Side-chain replacements in a nanobody against a tetratricopeptide repeat protein

The target is a tetratricopeptide repeat protein from an unclassified Pseudomonas, possibly a single domain of it: MVCPHFSTAQNVWVYNDLGFYLAEGGRDELALKFYRGVEAVGKRTVLMLNIADSLWRLDRRDEAQRYYSQYRDAMSADGKAQKIPRRVVERSAIQGMKN

The starting nanobody, numbered sequentially along its chain, is: QVQLQESGGGLVQAGGSLRLSCAASGSFIGLRPMGWYRQAPGKEREFVATISVFGLTRYADSVKGRFTISRDNAKNTVYLQMNSLKPEDTAVYYCAVPDLFGPRDDDDVDYWGQGTQVTVSS

In silico complex, binder last:
């Protein structure tokens, strides 16, 4: 069994891909463990979106909002505001939304 | 560092097929997602397809059902099989190594190829 809390600069892509694969299969809690391992190596723009989407599906909306905001801010700082998905705009602006 | 070498472009009649190849070399390249983008004259570079190391794929809506991305990890090569080509597919096609695989076609690409021209005549 692969241990998700140990990631390095040489294997971040594999851990992210495994996280994404698990999230596609509906296992967002396990996906987050792999994503957190990638995050521990360093922040990455796409990673913020992957984490936010998993948190959103888990109904952890306040946590998701913070990651959507980080993604939005990073995209804007890189001059890519026009490429920000509509869900990011909506979910980063929603305050205190609960299921 | 990563080097990308594209091949397979050319002139083809509408309805025809082409297969693009991109041979990649560099540290850890076999652990990375790979993809294809294209840029038509006067337009922004646009996403075409990506493939993760585990075989997950994403396609632009405009190419779904006609294009297939695949990879041969033993050769560190990614392929784009393009079937049922249309004049609007005319573009320079770029091999790419994105930073991370994700649910969107955002353009955090770490390495670009030099591009190969695909021209589809009617």
């Amino acid at each position: 069994m692969v241990c998700p809390h140990f990631s390095t600069a040489q294997n971040v892509w594999v851990y992210n891909d495994l996280g994404f694969y698990l999230a596609e299969g509906g296992r967002d809690e396990l996906a987050l463990k792999f994503y957190r391992g990638v995050e521990a190596v360093g922040k990455r723009t796409v990673l913020m979106l992957n984490i936010a989407d998993s948190l959103w599906r888990l109904d952890r909306r306040d946590e998701a909002q913070r990651y959507y905001s980080q993604y939005r801010d990073a995209m804007s700082a890189d001059g890519k505001a026009q490429k920000i998905p509509r869900r990011v705009v909506e979910r980063s602006a929603i305050q205190g939304m609960k299921n | 560092q990563v080097q990308l070498q594209e091949s397979g472009g050319g002139l083809v009649q509408a309805g025809g097929s082409l297969r693009l190849s991109c041979a990649a070399s560099g540290s850890f390249i076999g652990l990375r997602p790979m993809g294809w983008y294209r840029q038509a004259p006067g337009k922004e570079r646009e996403f075409v397809a990506t493939i993760s190391v585990f075989g997950l794929t994403r396609y632009a809506d405009s190419v779904k059902g006609r294009f297939t991305i695949s990879r041969d990890n033993a050769k560190n090569t990614v392929y784009l099989q393009m079937n049922s080509l249309k004049p609007e597919d005319t573009a320079v096609y770029y091999c790419a190594v994105p930073d991370l695989f994700g649910p969107r076609d955002d353009d955090d690409v770490d390495y670009w190829g030099q591009g190969t021209q695909v021209t589809v005549s009617s």

Every structure and every effect on binding described here is a computed prediction, not a measurement.

What happens when the nanobody takes F54L, L100N and G102S together? Binding is predicted to weaken greatly, so the starting design remains the parent sequence. In that parent, F54 in CDR2 rests against target V14, D17 and L18. In CDR3, L100 nestles among target W13, N16, R44, V46 and L47, and G102 grazes target F20, V46 and N50. The new design has no reliable placement. Polar asparagine probably suits the largely hydrophobic pocket poorly, but the three replacements cannot be separated.

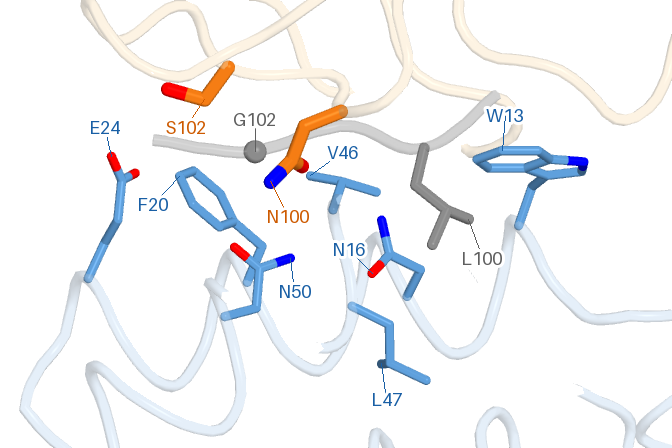
L100N and G102S near target W13, N16, F20, V46 and L47, with old side chains gray, new ones orange and target residues blue. In every panel, a dashed line is a polar contact in that particular model; the text counts only contacts that most of the models share.

How does the nanobody fare with R58K in CDR2 and R104K and D106N in CDR3? This design is predicted to strengthen binding and becomes the parent sequence. R104 lay against target L49 and P85, and D106 against target M75, yet neither new residue keeps a steady contact. Position 58 has none before or after. The contacts therefore do not explain the gain. Removing a negative charge from an aspartate-rich loop may help, but no single replacement can be credited.

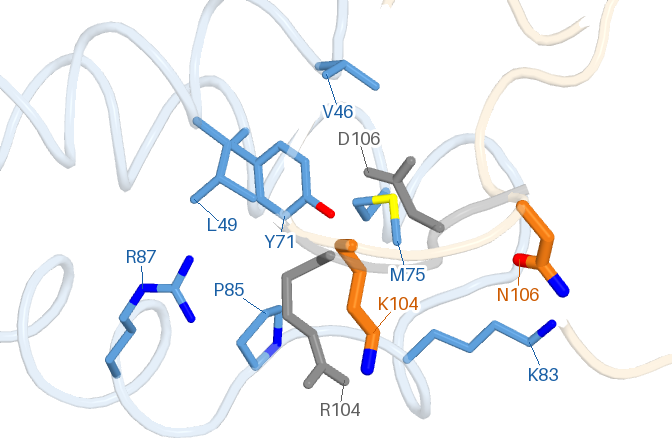
R104K and D106N with target L49, Y71, M75 and P85.

What does F54R do on its own? It is predicted to weaken binding sharply, and the design cannot be placed with confidence. The parent's CDR2 ring covers target V14, D17 and L18. Arginine might seem a natural partner for D17, but the likely lesson is that covering the neighbouring hydrophobic side chains matters more than offering an opposite charge.

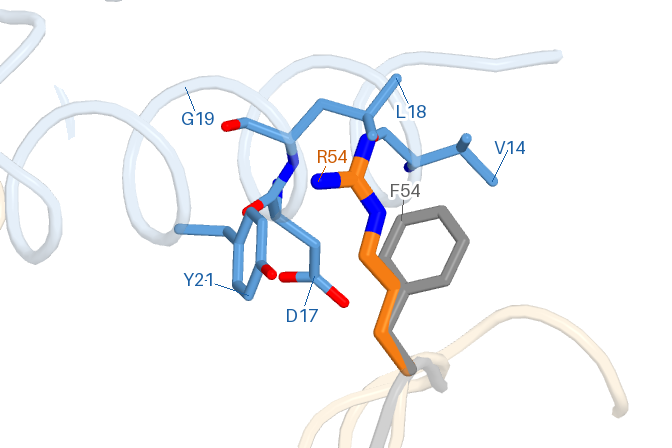
F54R, laid onto the parent's pose, with target V14, D17, L18 and Y21.

What follows from combining P33W, F54W and F101Q? A large predicted loss of binding follows, with no dependable arrangement of the complex. In the parent, P33 in CDR1 touches target W13 and F54 covers its usual patch. F101 in CDR3 leans on target F20 while its backbone hydrogen-bonds to target N16 and N50. The tryptophans may crowd the interface, and glutamine gives up an aromatic contact, so there are several possible causes.

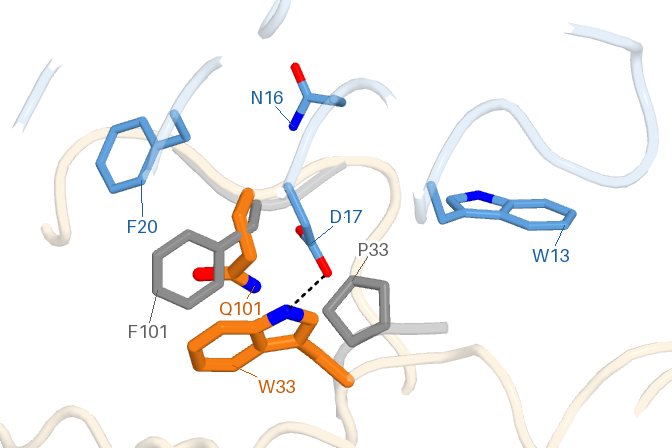
F101Q and P33W with target W13, N16, D17 and F20.

What is the effect of S52T, L100K and K104S? The design is predicted to weaken binding severely, and its position on the target becomes uncertain. The parent's S52 in CDR2 only brushes target D17, and its K104 has no steady partner. That leaves L100K as the main suspect, since it would bring a positive charge among target V46 and L47 and close to target R44, although it is not tested alone.

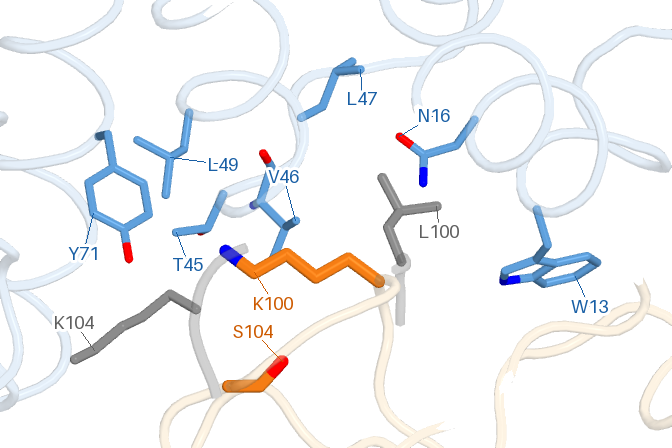
L100K and K104S, laid onto the parent's pose, with target W13, N16, V46, L47 and L49.

Where do F54Y, P103W and N106D lead? They lead to much weaker predicted binding. The nanobody's Y54 keeps the contacts with target V14, D17 and L18, and its residue 106 has no steady contact in either form. The clearest change is in CDR3, where P103 sat against target F20 and L49 but W103 only skims target L49, P85 and R87. A compact proline may fit here better than a large ring, though the other replacements could contribute.

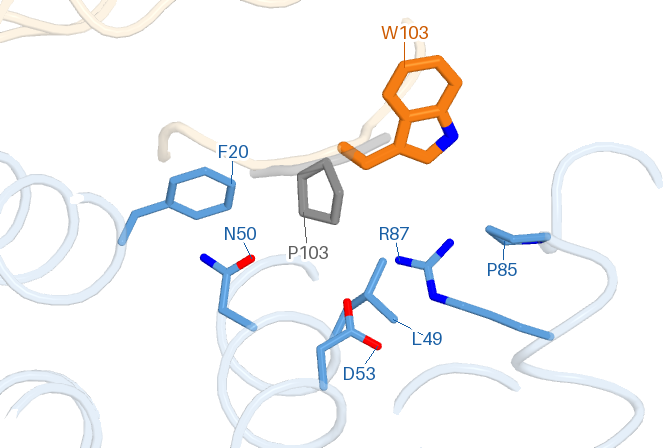
P103W with target F20, L49, P85 and R87.

How do L56V, L100V and K104F compare with the parent sequence? Together they are predicted to weaken binding. In CDR2, L56 rested on target Y21, whereas V56 just reaches target F20 and Y21. V100 stays in the pocket but loses target L47, and the nanobody's P33 loses target W13. F104 gains contacts with target L49, P85 and R87, evidently without making up the difference. Valine is hydrophobic like leucine, but may be too short at one or both sites.

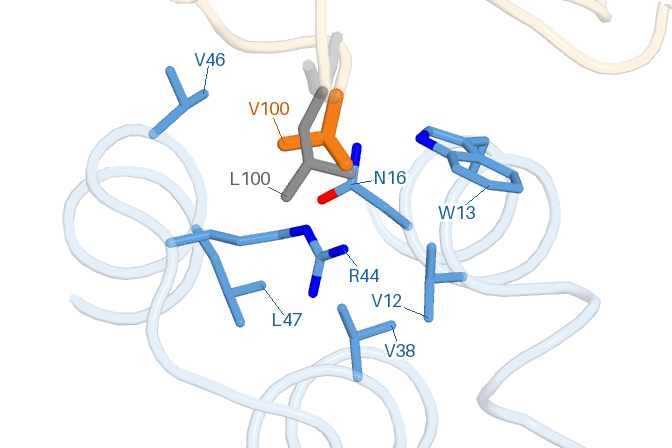
L100V with target W13, N16, R44, V46 and L47.

What about L100W alone? Predicted binding falls steeply, and no trustworthy complex emerges. Leucine at this CDR3 position fits between target W13, N16, R44, V46 and L47. Tryptophan is also hydrophobic, so the likely problem is its size and rigid shape. Together with the valine design, this suggests a pocket with little tolerance for a different fit.

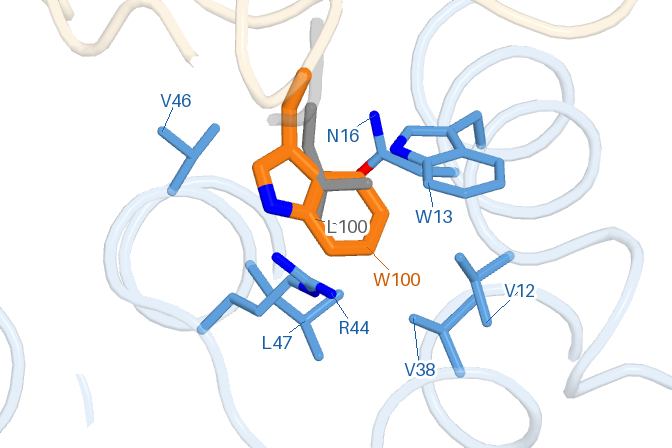
L100W with target W13, N16, R44, V46 and L47.

What do R32L, F101N and P103E do as a set? They are predicted to weaken binding greatly, leaving the nanobody without a settled position. In the parent, R32 in CDR1 lies against target W13, F101 against target F20, and P103 against target F20 and L49. The two CDR3 replacements put polar groups where nonpolar rings met a hydrophobic surface, a plausible cost that this design cannot separate from R32L.

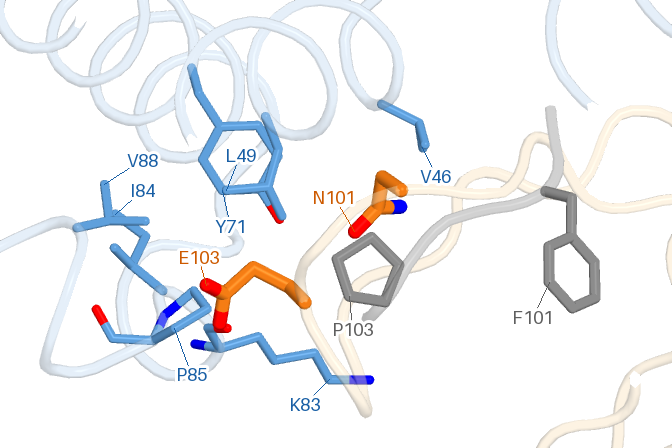
F101N and P103E, laid onto the parent's pose, with target V46, L49, Y71 and P85.

And what does R32L do by itself? It is predicted to weaken binding, though less than the preceding combination. L32 still touches target W13, but the surroundings shift. The nanobody's F28 loses target Q10 and W13, and its F54 loses target V14. New contacts form from its V53 to target V14 and its L100 to target V12, along with a hydrogen bond from its D110 to target W13. Position 32 seems to influence how nearby loops sit.

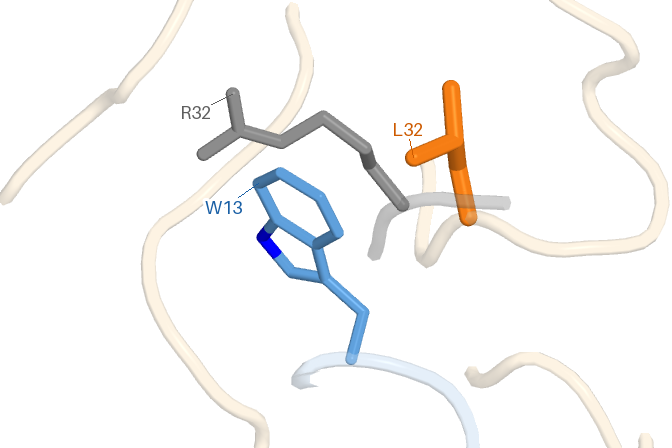
R32L beside target W13.

How does a design with S52V, L100R and P103L perform? Its predicted binding is far weaker, and the complex is poorly defined. The parent's S52 makes only slight contact with target D17, while its L100 fills the pocket and its P103 meets target F20 and L49. Arginine would bring bulk and positive charge next to target R44, and losing proline may loosen CDR3. Either could contribute.

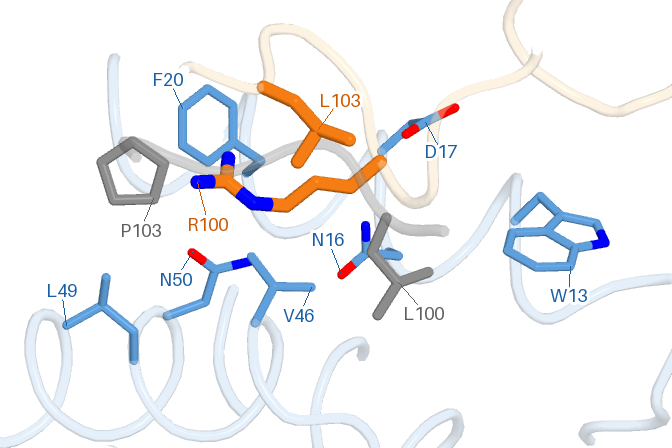
L100R and P103L with target W13, N16, F20, V46 and L49.

What comes of the single replacement P33F? A large weakening of binding is predicted. The parent's proline in CDR1 touches target W13, whereas phenylalanine loses that contact and only grazes target D17. An aromatic ring near a tryptophan does not guarantee stacking. This position probably needs proline's small size or its restraint on the backbone.

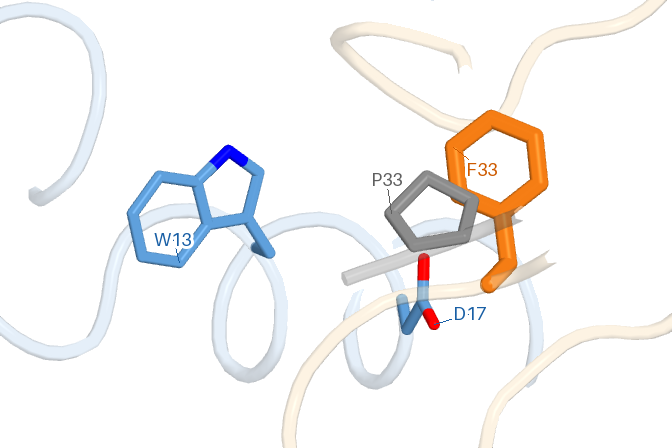
P33F with target W13 and D17.

What happens with D99G in CDR3? This replacement is predicted to weaken binding drastically, and no convincing placement remains. The parent's D99 forms a salt bridge with target R44 and a backbone hydrogen bond to target W13. Glycine could still make the backbone bond, but it removes the charge and adds flexibility just before the nanobody's L100. The aspartate probably helps hold this stretch in place.

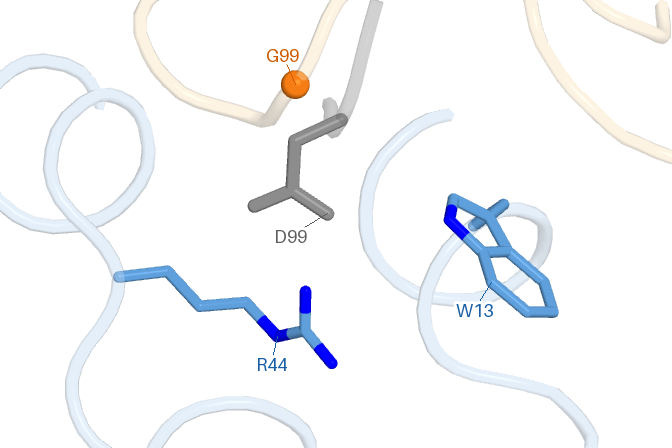
D99G, laid onto the parent's pose, with target W13 and R44.

What is the result of F28G, K104P and N106S? Binding is predicted to be much weaker, and the nanobody's location is unresolved. The parent's F28 in CDR1 lies against target Q10 and W13, a contact glycine has no side chain to preserve. Its K104 and N106 have no steady partners, but proline could reshape CDR3, so the loss cannot be assigned to F28G alone.

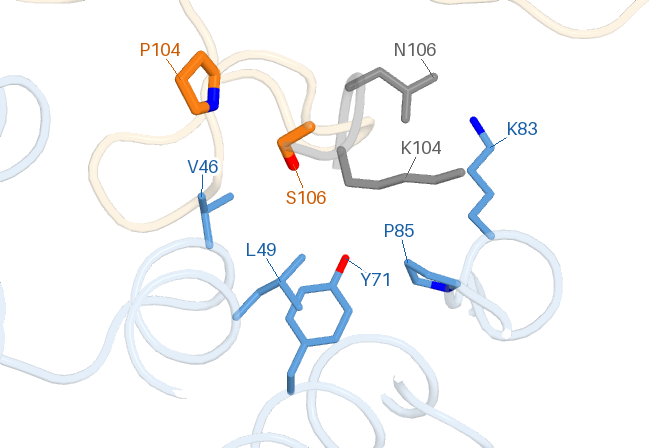
K104P and N106S, laid onto the parent's pose, with target V46, L49, Y71 and P85.

How does R32K change things? It is predicted to strengthen binding greatly, and this design becomes the parent sequence. Lysine touches target W13 just as arginine did. Nearby, the nanobody's L31 moves from target V14 to W13, and its D108 gains target T45. Its P33 loses target W13, and its V53 loses a backbone hydrogen bond to target D17. These shifts do not readily explain so large a gain. Since leucine did worse, a slender, positively charged side chain may best let the loops settle around the tryptophan.

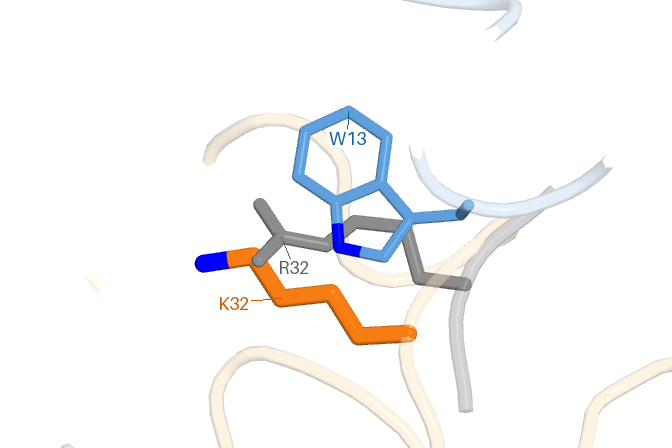
R32K beside target W13.

What do K32R, D99E and P103S do to this parent? They are predicted to weaken binding substantially. R32 still touches target W13, but this reversal alone would undo the previous gain. E99 keeps the backbone bond to target W13 and touches target R44 without the salt bridge. S103 only brushes target F20 and L49, where proline sat firmly, along with target N50 and R87. The separate costs of the CDR3 replacements are unknown.

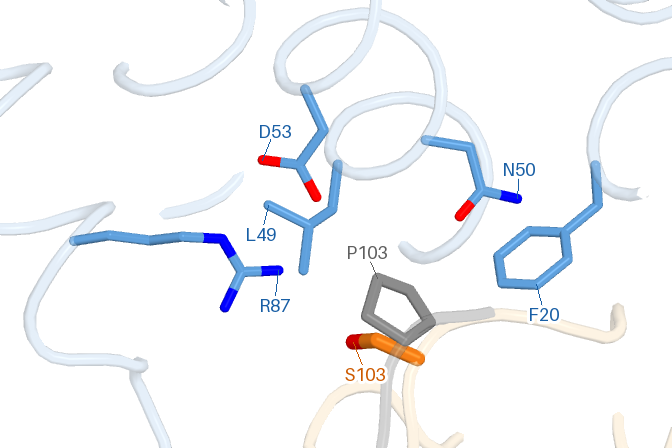
P103S with target F20, L49, N50 and R87.

What is the outcome of G102D, D105E and N106V, all in CDR3? Predicted binding drops a long way, and the complex cannot be modelled with confidence. In the current parent, G102 lies close to target F20, V46 and N50, probably with little room for aspartate. D105 touches target P85 and forms a salt bridge with target R87. N106 now rests against target V46 and L49 and hydrogen-bonds to target Y71, which valine's side chain cannot do. Any of the three could matter.

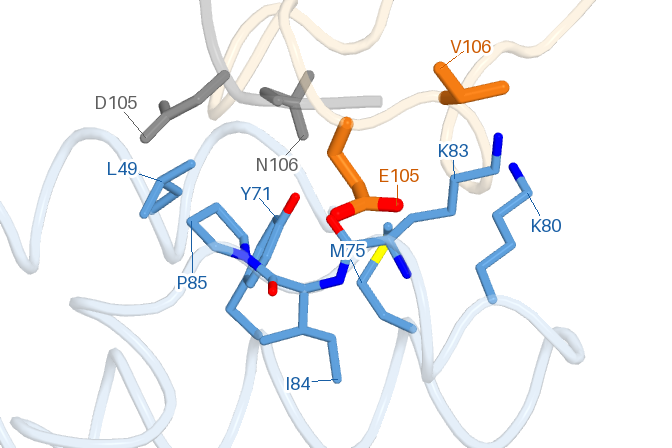
D105E and N106V, laid onto the parent's pose, with target L49, Y71, K83 and P85.

What does F28T do in isolation? It is predicted to weaken binding by a wide margin. The parent's CDR1 ring lies against target W13, while threonine has no steady contact. The nanobody's P33 and V53 take up contacts with W13, but its L31 lets go, and its distant D105 loses target P85 and R87. The ring may therefore help orient the whole nanobody.

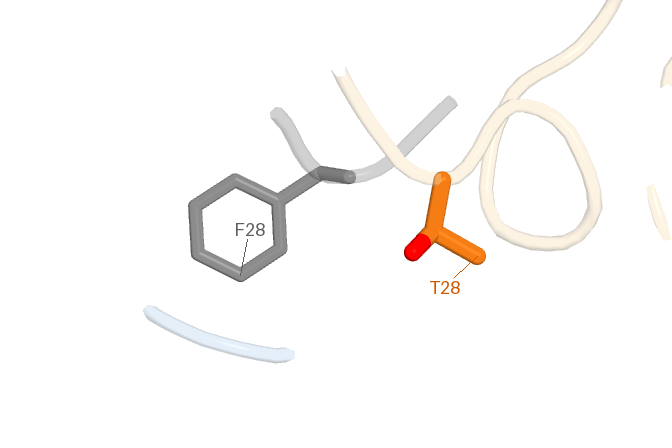
F28T, with the old nanobody laid onto the new pose and no target residue close enough to be drawn.

How does N106M fare? It is predicted to weaken binding. Methionine keeps the CDR3 contacts with target V46 and L49 but loses the hydrogen bond to target Y71. The nanobody's D108 also loses target T45 and its salt bridge with target K80, while moving away from the like charge of target D78. A small polar side chain apparently positions this part of the loop better than a longer hydrophobic one.

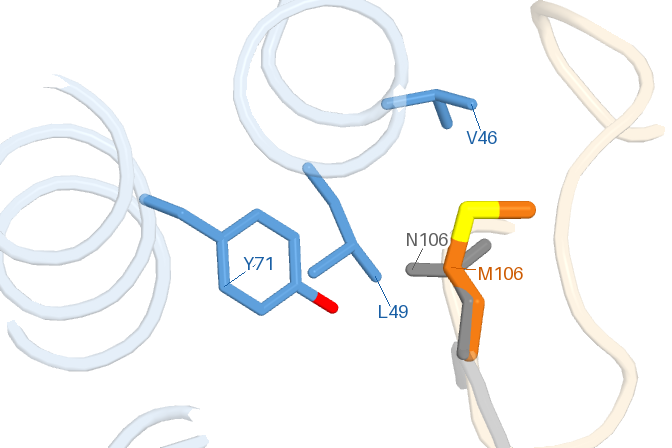
N106M with target V46, L49 and Y71.

The best design carries R32K, R58K, R104K and D106N. It has a confidently modelled interface and is predicted to bind far more strongly than the starting nanobody.

Its sequence is: QVQLQESGGGLVQAGGSLRLSCAASGSFIGLKPMGWYRQAPGKEREFVATISVFGLTKYADSVKGRFTISRDNAKNTVYLQMNSLKPEDTAVYYCAVPDLFGPKDNDDVDYWGQGTQVTVSS

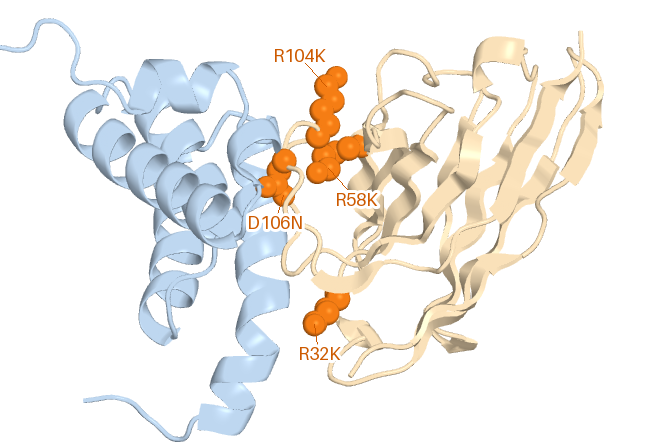
The whole final complex, with the target pale blue, the nanobody pale orange and the side chains that differ from the start as orange spheres.

The predictions favor a binder that surrounds target W13, with an aromatic ring at nanobody position 28 and lysine at 32, supported by proline at 33. They favor phenylalanine at 54 over target V14 and D17, aspartate at 99 opposite target R44, and leucine at 100 in the pocket lined by target W13, N16, R44, V46 and L47. At 106 they favor asparagine, which can hydrogen-bond to target Y71.

Support is less direct for the nanobody's L56, F101, G102, P103 and D105, which change only in combinations, and for its lysines at 58 and 104. Its F101 and P103 cover the hydrophobic surface at target F20 and L49, while its D105 and D108 pair with target R87 and K80. The predictions argue against bulky rings at nanobody positions 33 and 100, arginine at 54, and removing the ring at 28 or the acid at 99. Designs that put polar or charged side chains at 100 also fare poorly, though always alongside other replacements.